# Shaping a minibinder against a DNA repair methyltransferase

The binder covers a patch of its target where nonpolar and aromatic side chains cluster at the start of a helix, beside a stretch bearing asparagine, lysine, alanine and arginine. The target is the methylated-DNA--[protein]-cysteine S-methyltransferase of a Marinimicrobia bacterium, and the binder is a helical protein of 69 residues.

Target sequence: MKKFQTTTRLLNIKTSFGLFGVEANKYGVCSLNLPNKPKIESLKDIDRLTAIKKHLIQAKKELEEYFSGKRKVFNLKVHLNSEPLFYLNVLEIVQKIPYAKTLSYKDIASELNNKKAVRAVGSANAQNPIPIIIPCHRVILSNGKDGNYGGGKSLKKRLINHEKQYHLSSNV

Starting binder sequence: SIEEFMYEMYKMVDKEFMKNADDEDFAKYMELHKALKAGDAKKFFEIAKYFEKKDPKAFERFYEEVRRR

Predicted complex (target, then binder):
């Protein structure tokens, strides 16, 4: 596998949930930095990087809509080319968890036909480079408790409750 | 190329060994992936022997499939 890196740019997004940093390459969104992570905006020559600029602008708009309760489904291109294949398999299942719904780590391991893999599923979910857009916050413990989250347990609970609130108040 | 061969072998290991992976299998799988990303062929094939020892027939089938191409 070659060591060459694809050019990326990072756009800061101020939200009611804190400061996020969305990162994109020419193929799509490749990272979302949660408020508890350092994020340095990087927009050098962005007007000449039209594909990257388009991805960043779309991501900013859709994330703002999500946090305001107006958006329940993302229509963003994502790019996950450097993750282990097992992690990509887990994140594909996570990506399909509907708004305001949850699965357990155990449910995901079962869907992979590997009931022994619950710990590895947890690792894959925790290493999700694009949280919220790939909704790792919707994966919880089989006893119904939230479990850990890369942005902290407080943020995970806020995201889960945010979705429940807008699911109940805005549609049937 | 050797990088393509490594990637194809890595895909076979993922498919054949991760369905019933224990913690040791998973640790070896993660080491294999790290060696693949680093382009470290010596390390990659050293780790791959762990999986070949567990299921030599899976590797025999892999070698036959690669040879057909």
């Amino acid at each position: 596998m070659k060591k060459f890196q694809t050019t990326t740019r990072l756009l800061n997004i101020k939200t009611s949930f804190g400061l996020f940093g969305v990162e994109a390459n020419k193929y799509g969104v490749c990272s979302l930095n949660l408020p508890n992570k350092p994020k340095i905006e990087s927009l050098k020559d962005i007007d000449r990087l039209t594909a990257i600029k388009k991805h960043l602008i779309q991501a900013k708009k859709e994330l703002e809509e999500y946090f305001s309760g107006k958006r329940k489904v993302f229509n963003l291109k994502v790019h996950l080319n450097s993750e282990p294949l097992f992690y990509l398999n887990v994140l594909e299942i996570v990506q399909k968890i509907p708004y305001a719904k949850t699965l357990s780590y155990k449910d995901i391991a079962s869907e992979l036909n590997n009931k022994k893999a619950v710990r590895a599923v947890g690792s894959a979910n925790a290493q999700n480079p694009i949280p919220i857009i790939i909704p790792c916050h919707r994966v919880i413990l089989s006893n119904g408790k939230d479990g850990n989250y890369g942005g902290g347990k407080s943020l995970k609970k806020r995201l889960i409750n945010h979705e429940k609130q807008y699911h109940l108040s805005s549609n049937v | 190329s050797i990088e393509e061969f490594m990637y194809e072998m890595y895909k076979m290991v993922d498919k054949e060994f991760m369905k019933n992976a224990d913690d040791e299998d998973f640790a070896k799988y993660m080491e294999l992936h790290k060696a693949l990303k680093a382009g470290d062929a010596k390390k990659f094939f050293e780790i791959a022997k762990y999986f070949e020892k567990k299921d030599p027939k899976a590797f025999e089938r892999f070698y036959e499939e690669v040879r057909r191409r």

All structures and outcomes here are computed predictions, not measurements, and real binding may differ. Each round makes one or two substitutions in the baseline, the best binder design so far, and is judged against it.

## 1. What do histidine 33 to asparagine and alanine 38 to aspartate do together?

In the binder's second helix, His33 rests against target Pro84, while Ala38 has no lasting contact with the target. Computed binding goes down, and the starting design remains the baseline. The variant cannot be placed reliably on the target. Losing a ring against the proline may matter, but the two effects cannot be separated.

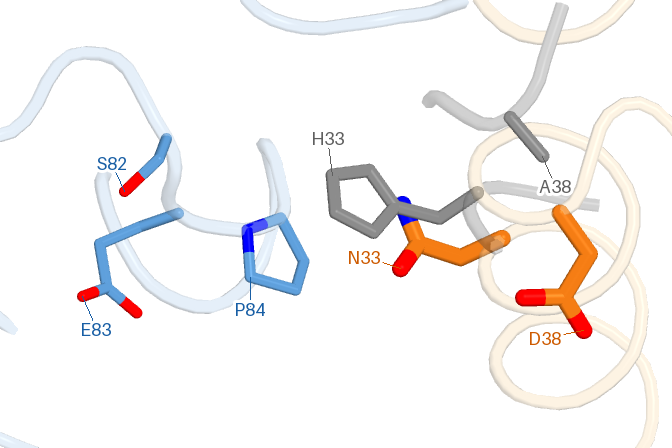
Histidine 33 to asparagine and alanine 38 to aspartate, with old side chains in gray, new ones in orange, and target Ser82, Glu83 and Pro84 in blue. Throughout, dashed lines are the polar contacts of just the one model drawn; the text follows the consensus of the predictions, so the two can differ.

## 2. How does aspartate 14 to histidine fare?

Asp14, in the binder's first helix, touches target Leu85 and hydrogen bonds to the backbone of Phe86. The substitution sends computed binding sharply up and joins the baseline.

His14 lies against both Leu85 and Phe86 and hydrogen bonds to target Asn89. Its ring probably suits this spot because it offers a flat face to nonpolar neighbors while keeping a polar edge for the asparagine.

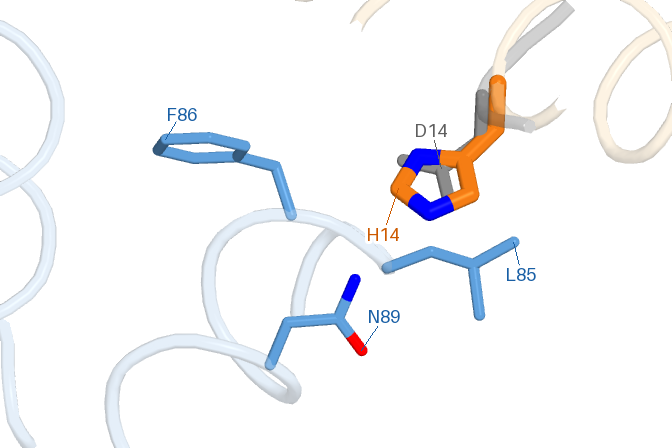
Aspartate 14 to histidine, beside target Leu85, Phe86 and Asn89.

## 3. What follows from phenylalanine 26 to histidine?

From the second helix, binder Phe26 nestles among target Phe86, Tyr87 and Ala120. Computed binding drops steeply, so phenylalanine stays. His26 still meets Phe86 and Ala120 but loses Tyr87. A smaller, more polar ring seems a poor match for this hydrophobic surface, where it finds no hydrogen bond to repay the cost of leaving water.

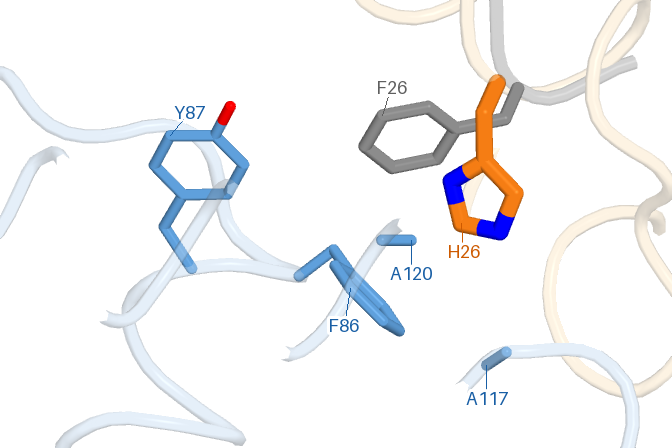
Phenylalanine 26 to histidine, with target Phe86, Tyr87, Ala117 and Ala120.

## 4. What is the effect of aspartate 23 to glutamate?

Asp23, early in the binder's second helix, forms a salt bridge with target Arg119. Computed binding holds about level, and the baseline keeps aspartate. Glu23 makes the same bridge, which suggests that the flexible arginine can pair with an acid of either length.

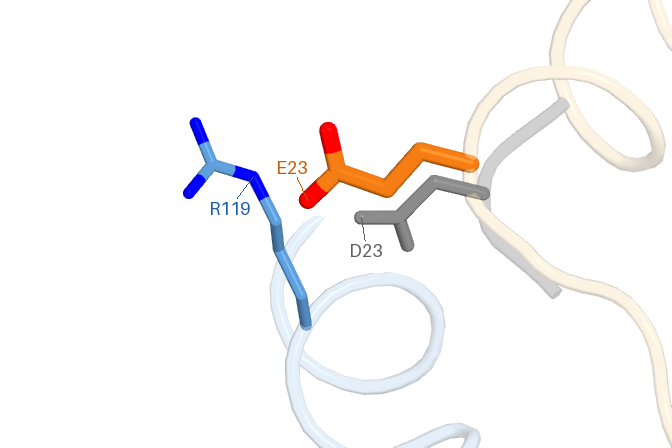
Aspartate 23 to glutamate, next to target Arg119.

## 5. What happens with tyrosine 29 to tryptophan plus methionine 30 to leucine?

Both sit in the binder's second helix. Tyr29 hydrogen bonds to the backbone of target Leu85 and Phe86 and leans on Phe86, while Met30 covers target Pro84 and Tyr87. The pair takes computed binding far down and is discarded.

No dependable bound arrangement emerges. Tryptophan lacks tyrosine's hydroxyl, and branched leucine is less adaptable than methionine, so either substitution could be responsible.

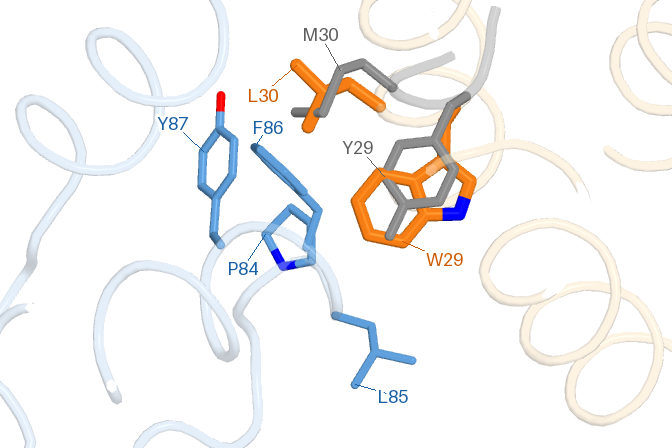
Tyrosine 29 to tryptophan and methionine 30 to leucine, with target Pro84, Leu85, Phe86 and Tyr87.

## 6. How does the design respond to histidine 33 to alanine?

In the current baseline, binder His33 lies along Glu83 and Pro84 in a target loop. There is a large fall in computed binding, and histidine is retained. Ala33 touches only Pro84, and a lone methyl group probably covers too little of the loop to replace a ring.

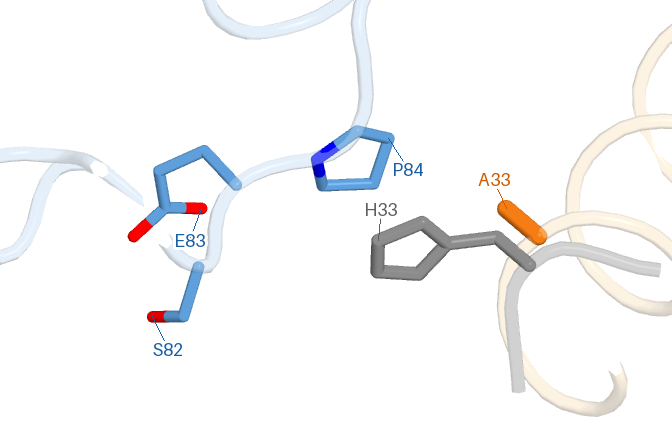
Histidine 33 to alanine, near target Ser82, Glu83 and Pro84.

## 7. What comes of methionine 12 to phenylalanine with proline 56 to arginine?

Neither Met12, in the binder's first helix, nor Pro56, in its fourth, consistently touches the target. Computed binding goes up, and both substitutions are carried forward.

The new side chains also make no steady contact. Elsewhere, binder Asn20 gains a backbone hydrogen bond to target Lys116, and binder Phe26 trades target Tyr87 for Ala117. The benefit may be indirect, through internal packing or a more regular helix without proline, but neither substitution can be credited alone.

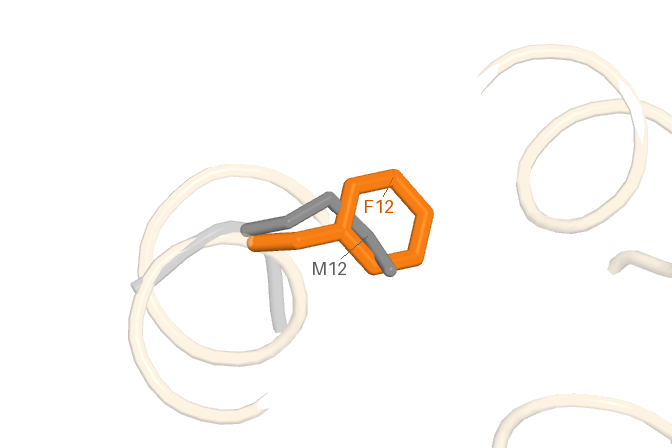
Methionine 12 to phenylalanine, with no target residue close enough to be drawn.

## 8. Where does phenylalanine 26 to methionine lead?

Binder Phe26 now sits against target Phe86, Ala117 and Ala120. Computed binding goes down a long way, leaving the baseline as it is.

Met26 keeps Phe86 and Ala120 but not Ala117. Binder Asn20 also loses its bond to target Lys116, and binder Leu36 its contact with target Met1. Being hydrophobic is apparently not enough here, and the broad, rigid phenyl ring may be what fits.

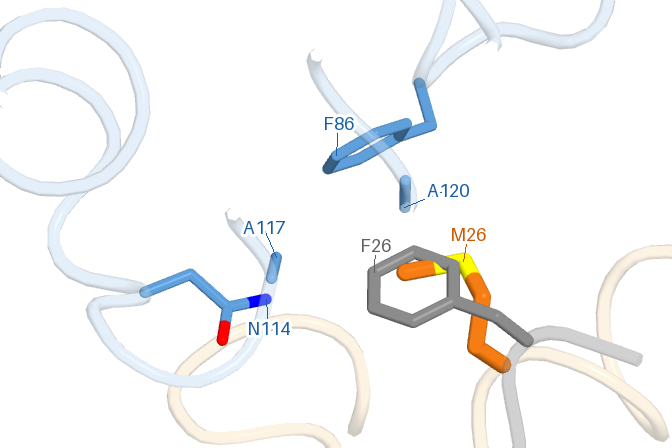
Phenylalanine 26 to methionine, among target Phe86, Asn114, Ala117 and Ala120.

## 9. What about lysine 11 to isoleucine and lysine 37 to arginine?

Lys11, in the binder's first helix, only grazes target Leu85, and Lys37, in its second, touches target Ser82. Together the substitutions lower computed binding, and neither is kept.

Ile11 still just brushes Leu85, while Arg37 adds a hydrogen bond to Ser82. However, binder Asn20 and Leu36 part from target Lys116 and Met1, respectively. Those losses may outweigh the new bond, though which substitution causes them is unclear.

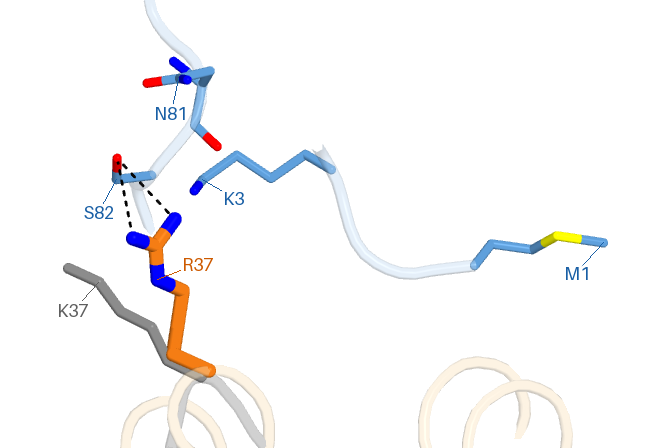
Lysine 37 to arginine, with target Met1, Lys3, Asn81 and Ser82.

## 10. What does leucine 36 to glutamate do?

Leu36, in the binder's second helix, makes a nonpolar contact with target Met1. Computed binding declines, so leucine remains. Glu36 forms a salt bridge with target Lys3 instead, and the bond from binder Asn20 to target Lys116 disappears. Water competes strongly for charged groups, so the new pair may not repay what is given up.

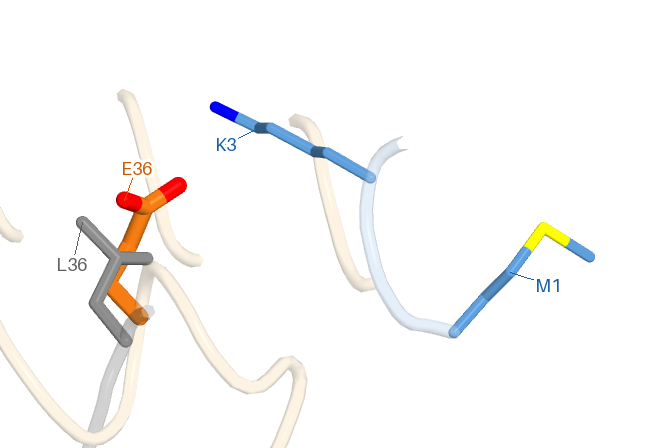
Leucine 36 to glutamate, beside target Met1 and Lys3.

## 11. How does glycine 39 to phenylalanine turn out?

Gly39 lies in a binder loop with no regular partner on the target. This round brings computed binding down, and the glycine stays.

Phe39 reaches target Met1, but binder Phe26 loses target Ala117 and binder Asn20 loses target Lys116. Glycine allows backbone angles that other residues resist, so replacing it may strain the loop, or the added ring may shift how the binder sits.

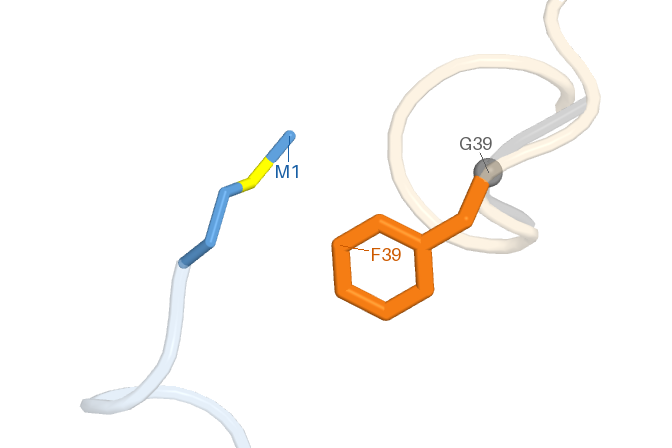
Glycine 39 to phenylalanine, near target Met1.

## 12. What results from leucine 32 to methionine?

Leu32 belongs to the binder's second helix and does not steadily engage the target. Computed binding falls, and the substitution is dropped. Met32 has no steady contact either, though binder Asn20 again loses its bond to target Lys116. Direct contacts do not explain the result, and altered packing inside the binder is only a possibility.

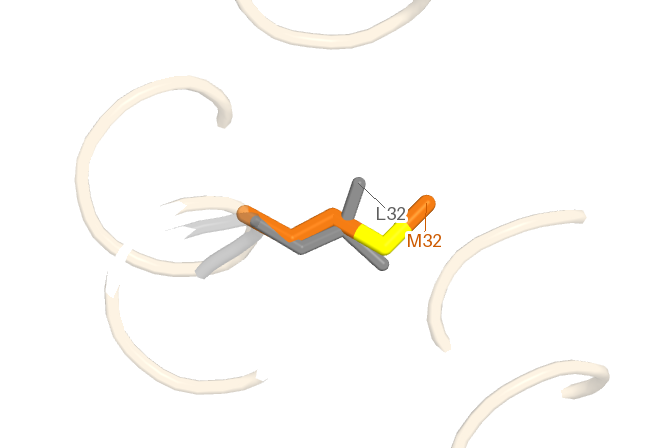
Leucine 32 to methionine, with no target residue near enough to show.

## 13. What happens when tyrosine 10 to leucine accompanies histidine 14 to asparagine?

In the binder's first helix, Tyr10 touches target Leu85 and hydrogen bonds to its backbone, while His14 engages target Leu85, Phe86 and Asn89. Computed binding plunges, and both baseline residues are kept.

The prediction gives no trustworthy placement of the binder. Leucine cannot make tyrosine's hydrogen bond and asparagine has no ring, but this round cannot divide the loss between them.

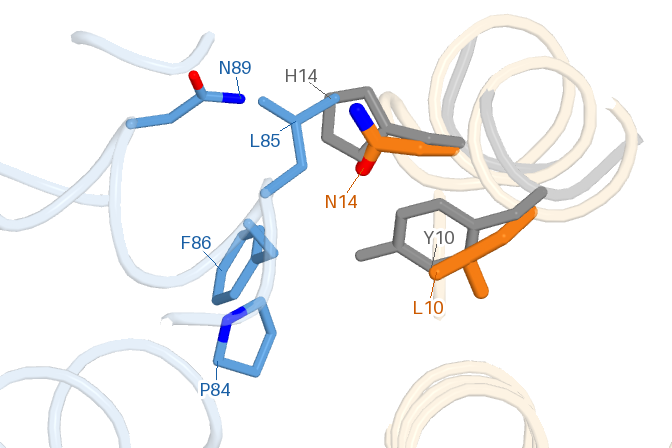
Tyrosine 10 to leucine and histidine 14 to asparagine, with target Pro84, Leu85, Phe86 and Asn89.

## 14. How does aspartate 23 to phenylalanine play out?

Binder Asp23 pairs its negative charge with target Arg119. With phenylalanine there, computed binding goes down heavily, so aspartate stays. The complex is too uncertain for new contacts to be read. Since glutamate is tolerated at this position, losing the salt bridge is a likely cause, perhaps compounded by the ring's bulk.

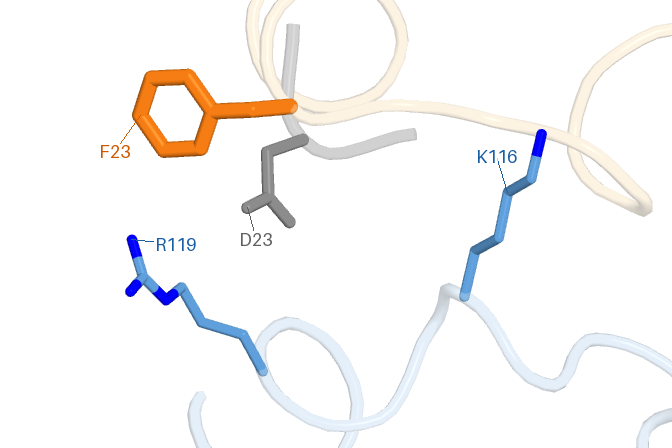
Aspartate 23 to phenylalanine, near target Lys116 and Arg119.

## 15. What does histidine 14 to asparagine do alone?

Binder His14 spans target Leu85 and Phe86 and hydrogen bonds to Asn89. A large drop in computed binding follows, and histidine keeps its place.

Asn14 touches only Leu85. Binder Lys11 settles against that leucine, binder Phe26 moves from target Ala117 back to Tyr87, and binder Asn20 and Leu36 lose target Lys116 and Met1. Aspartate and asparagine both fare much worse than histidine here, suggesting that a short polar group cannot cover Phe86 and reach Asn89 as the ring does.

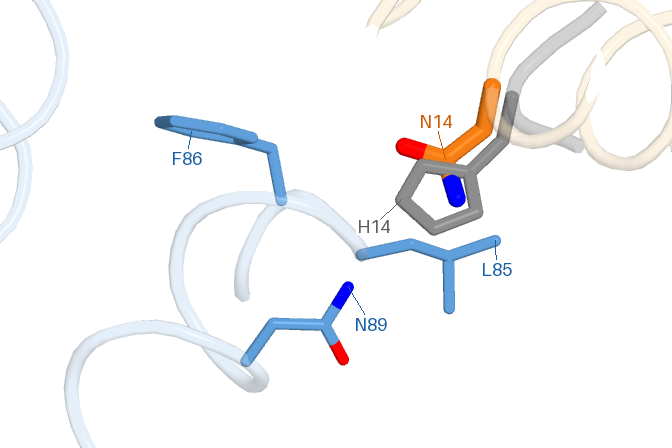
Histidine 14 to asparagine, beside target Leu85, Phe86 and Asn89.

## 16. What is the outcome of phenylalanine 26 to valine?

The ring of binder Phe26 contacts target Phe86, Ala117 and Ala120. Valine pushes computed binding far down and is not adopted. No reliable binding position is found. Valine is probably too short to fill the site, in keeping with the losses for histidine and methionine, which also lack a large nonpolar ring.

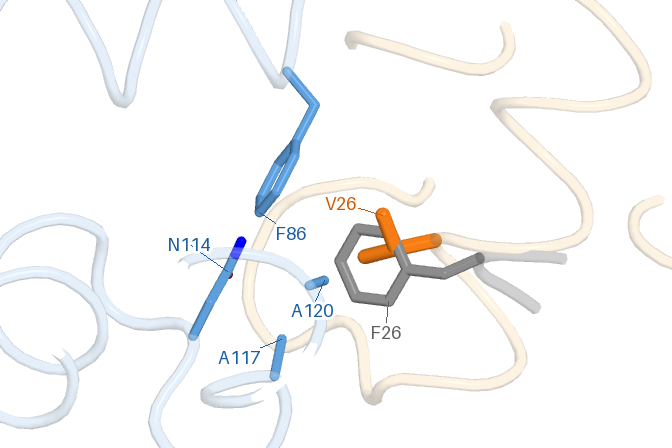
Phenylalanine 26 to valine, with target Phe86, Asn114, Ala117 and Ala120.

## 17. What does methionine 18 to isoleucine bring?

Met18, in the loop between the binder's first two helices, hydrogen bonds through its backbone to target Asn114. Computed binding rises, and the substitution enters the baseline.

Ile18 keeps that bond and adds contact with target Phe86. Its compact, branched side chain probably extends the nonpolar cover around that ring without disturbing the loop's backbone.

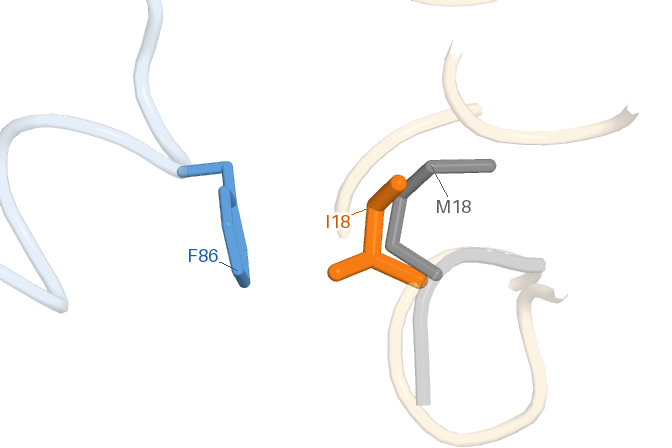
Methionine 18 to isoleucine, next to target Phe86.

## Which design comes out best?

The design from round 17 is the best, with computed binding far above that of the start. It carries methionine 12 to phenylalanine, aspartate 14 to histidine, methionine 18 to isoleucine and proline 56 to arginine.

Final binder sequence: SIEEFMYEMYKFVHKEFIKNADDEDFAKYMELHKALKAGDAKKFFEIAKYFEKKDRKAFERFYEEVRRR

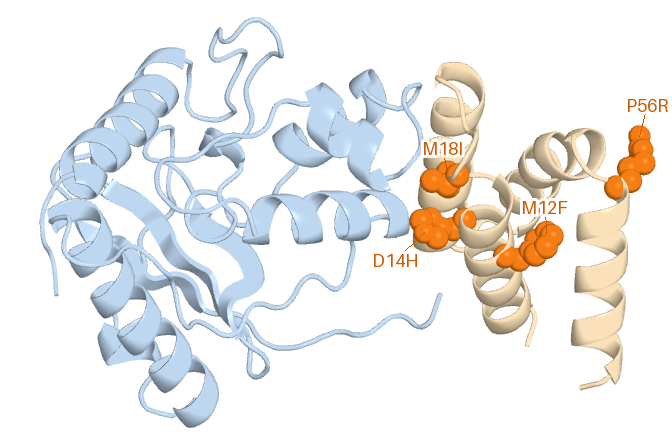
The whole final complex, with the target in pale blue, the binder in pale orange and the side chains that differ from the start as orange spheres.

## What does this target want from a binder?

The predictions favor a binder that surrounds target Phe86. On the binder, that means histidine at 14, which also reaches target Asn89, isoleucine at 18, and a large nonpolar ring at 26. They also favor an acid at 23, either aspartate or glutamate, facing target Arg119, and histidine at 33 against target Pro84.

Binder Tyr10 and Tyr29 hydrogen bond to the target backbone around Leu85, and binder Met30 covers target Pro84 and Tyr87. These three look worth keeping, although they are altered only in paired substitutions. The binder's loop from 18 to 21 adds backbone hydrogen bonds to target Asn114 and Lys116.

The predictions disfavor smaller side chains at binder positions 14, 26 and 33, and a bulky nonpolar one at 23. They also argue against pursuing contacts at the rim, with target Met1, Lys3 or Ser82, at the expense of existing ones. Even positions without steady target contact deserve care, since substitutions there move computed binding in both directions.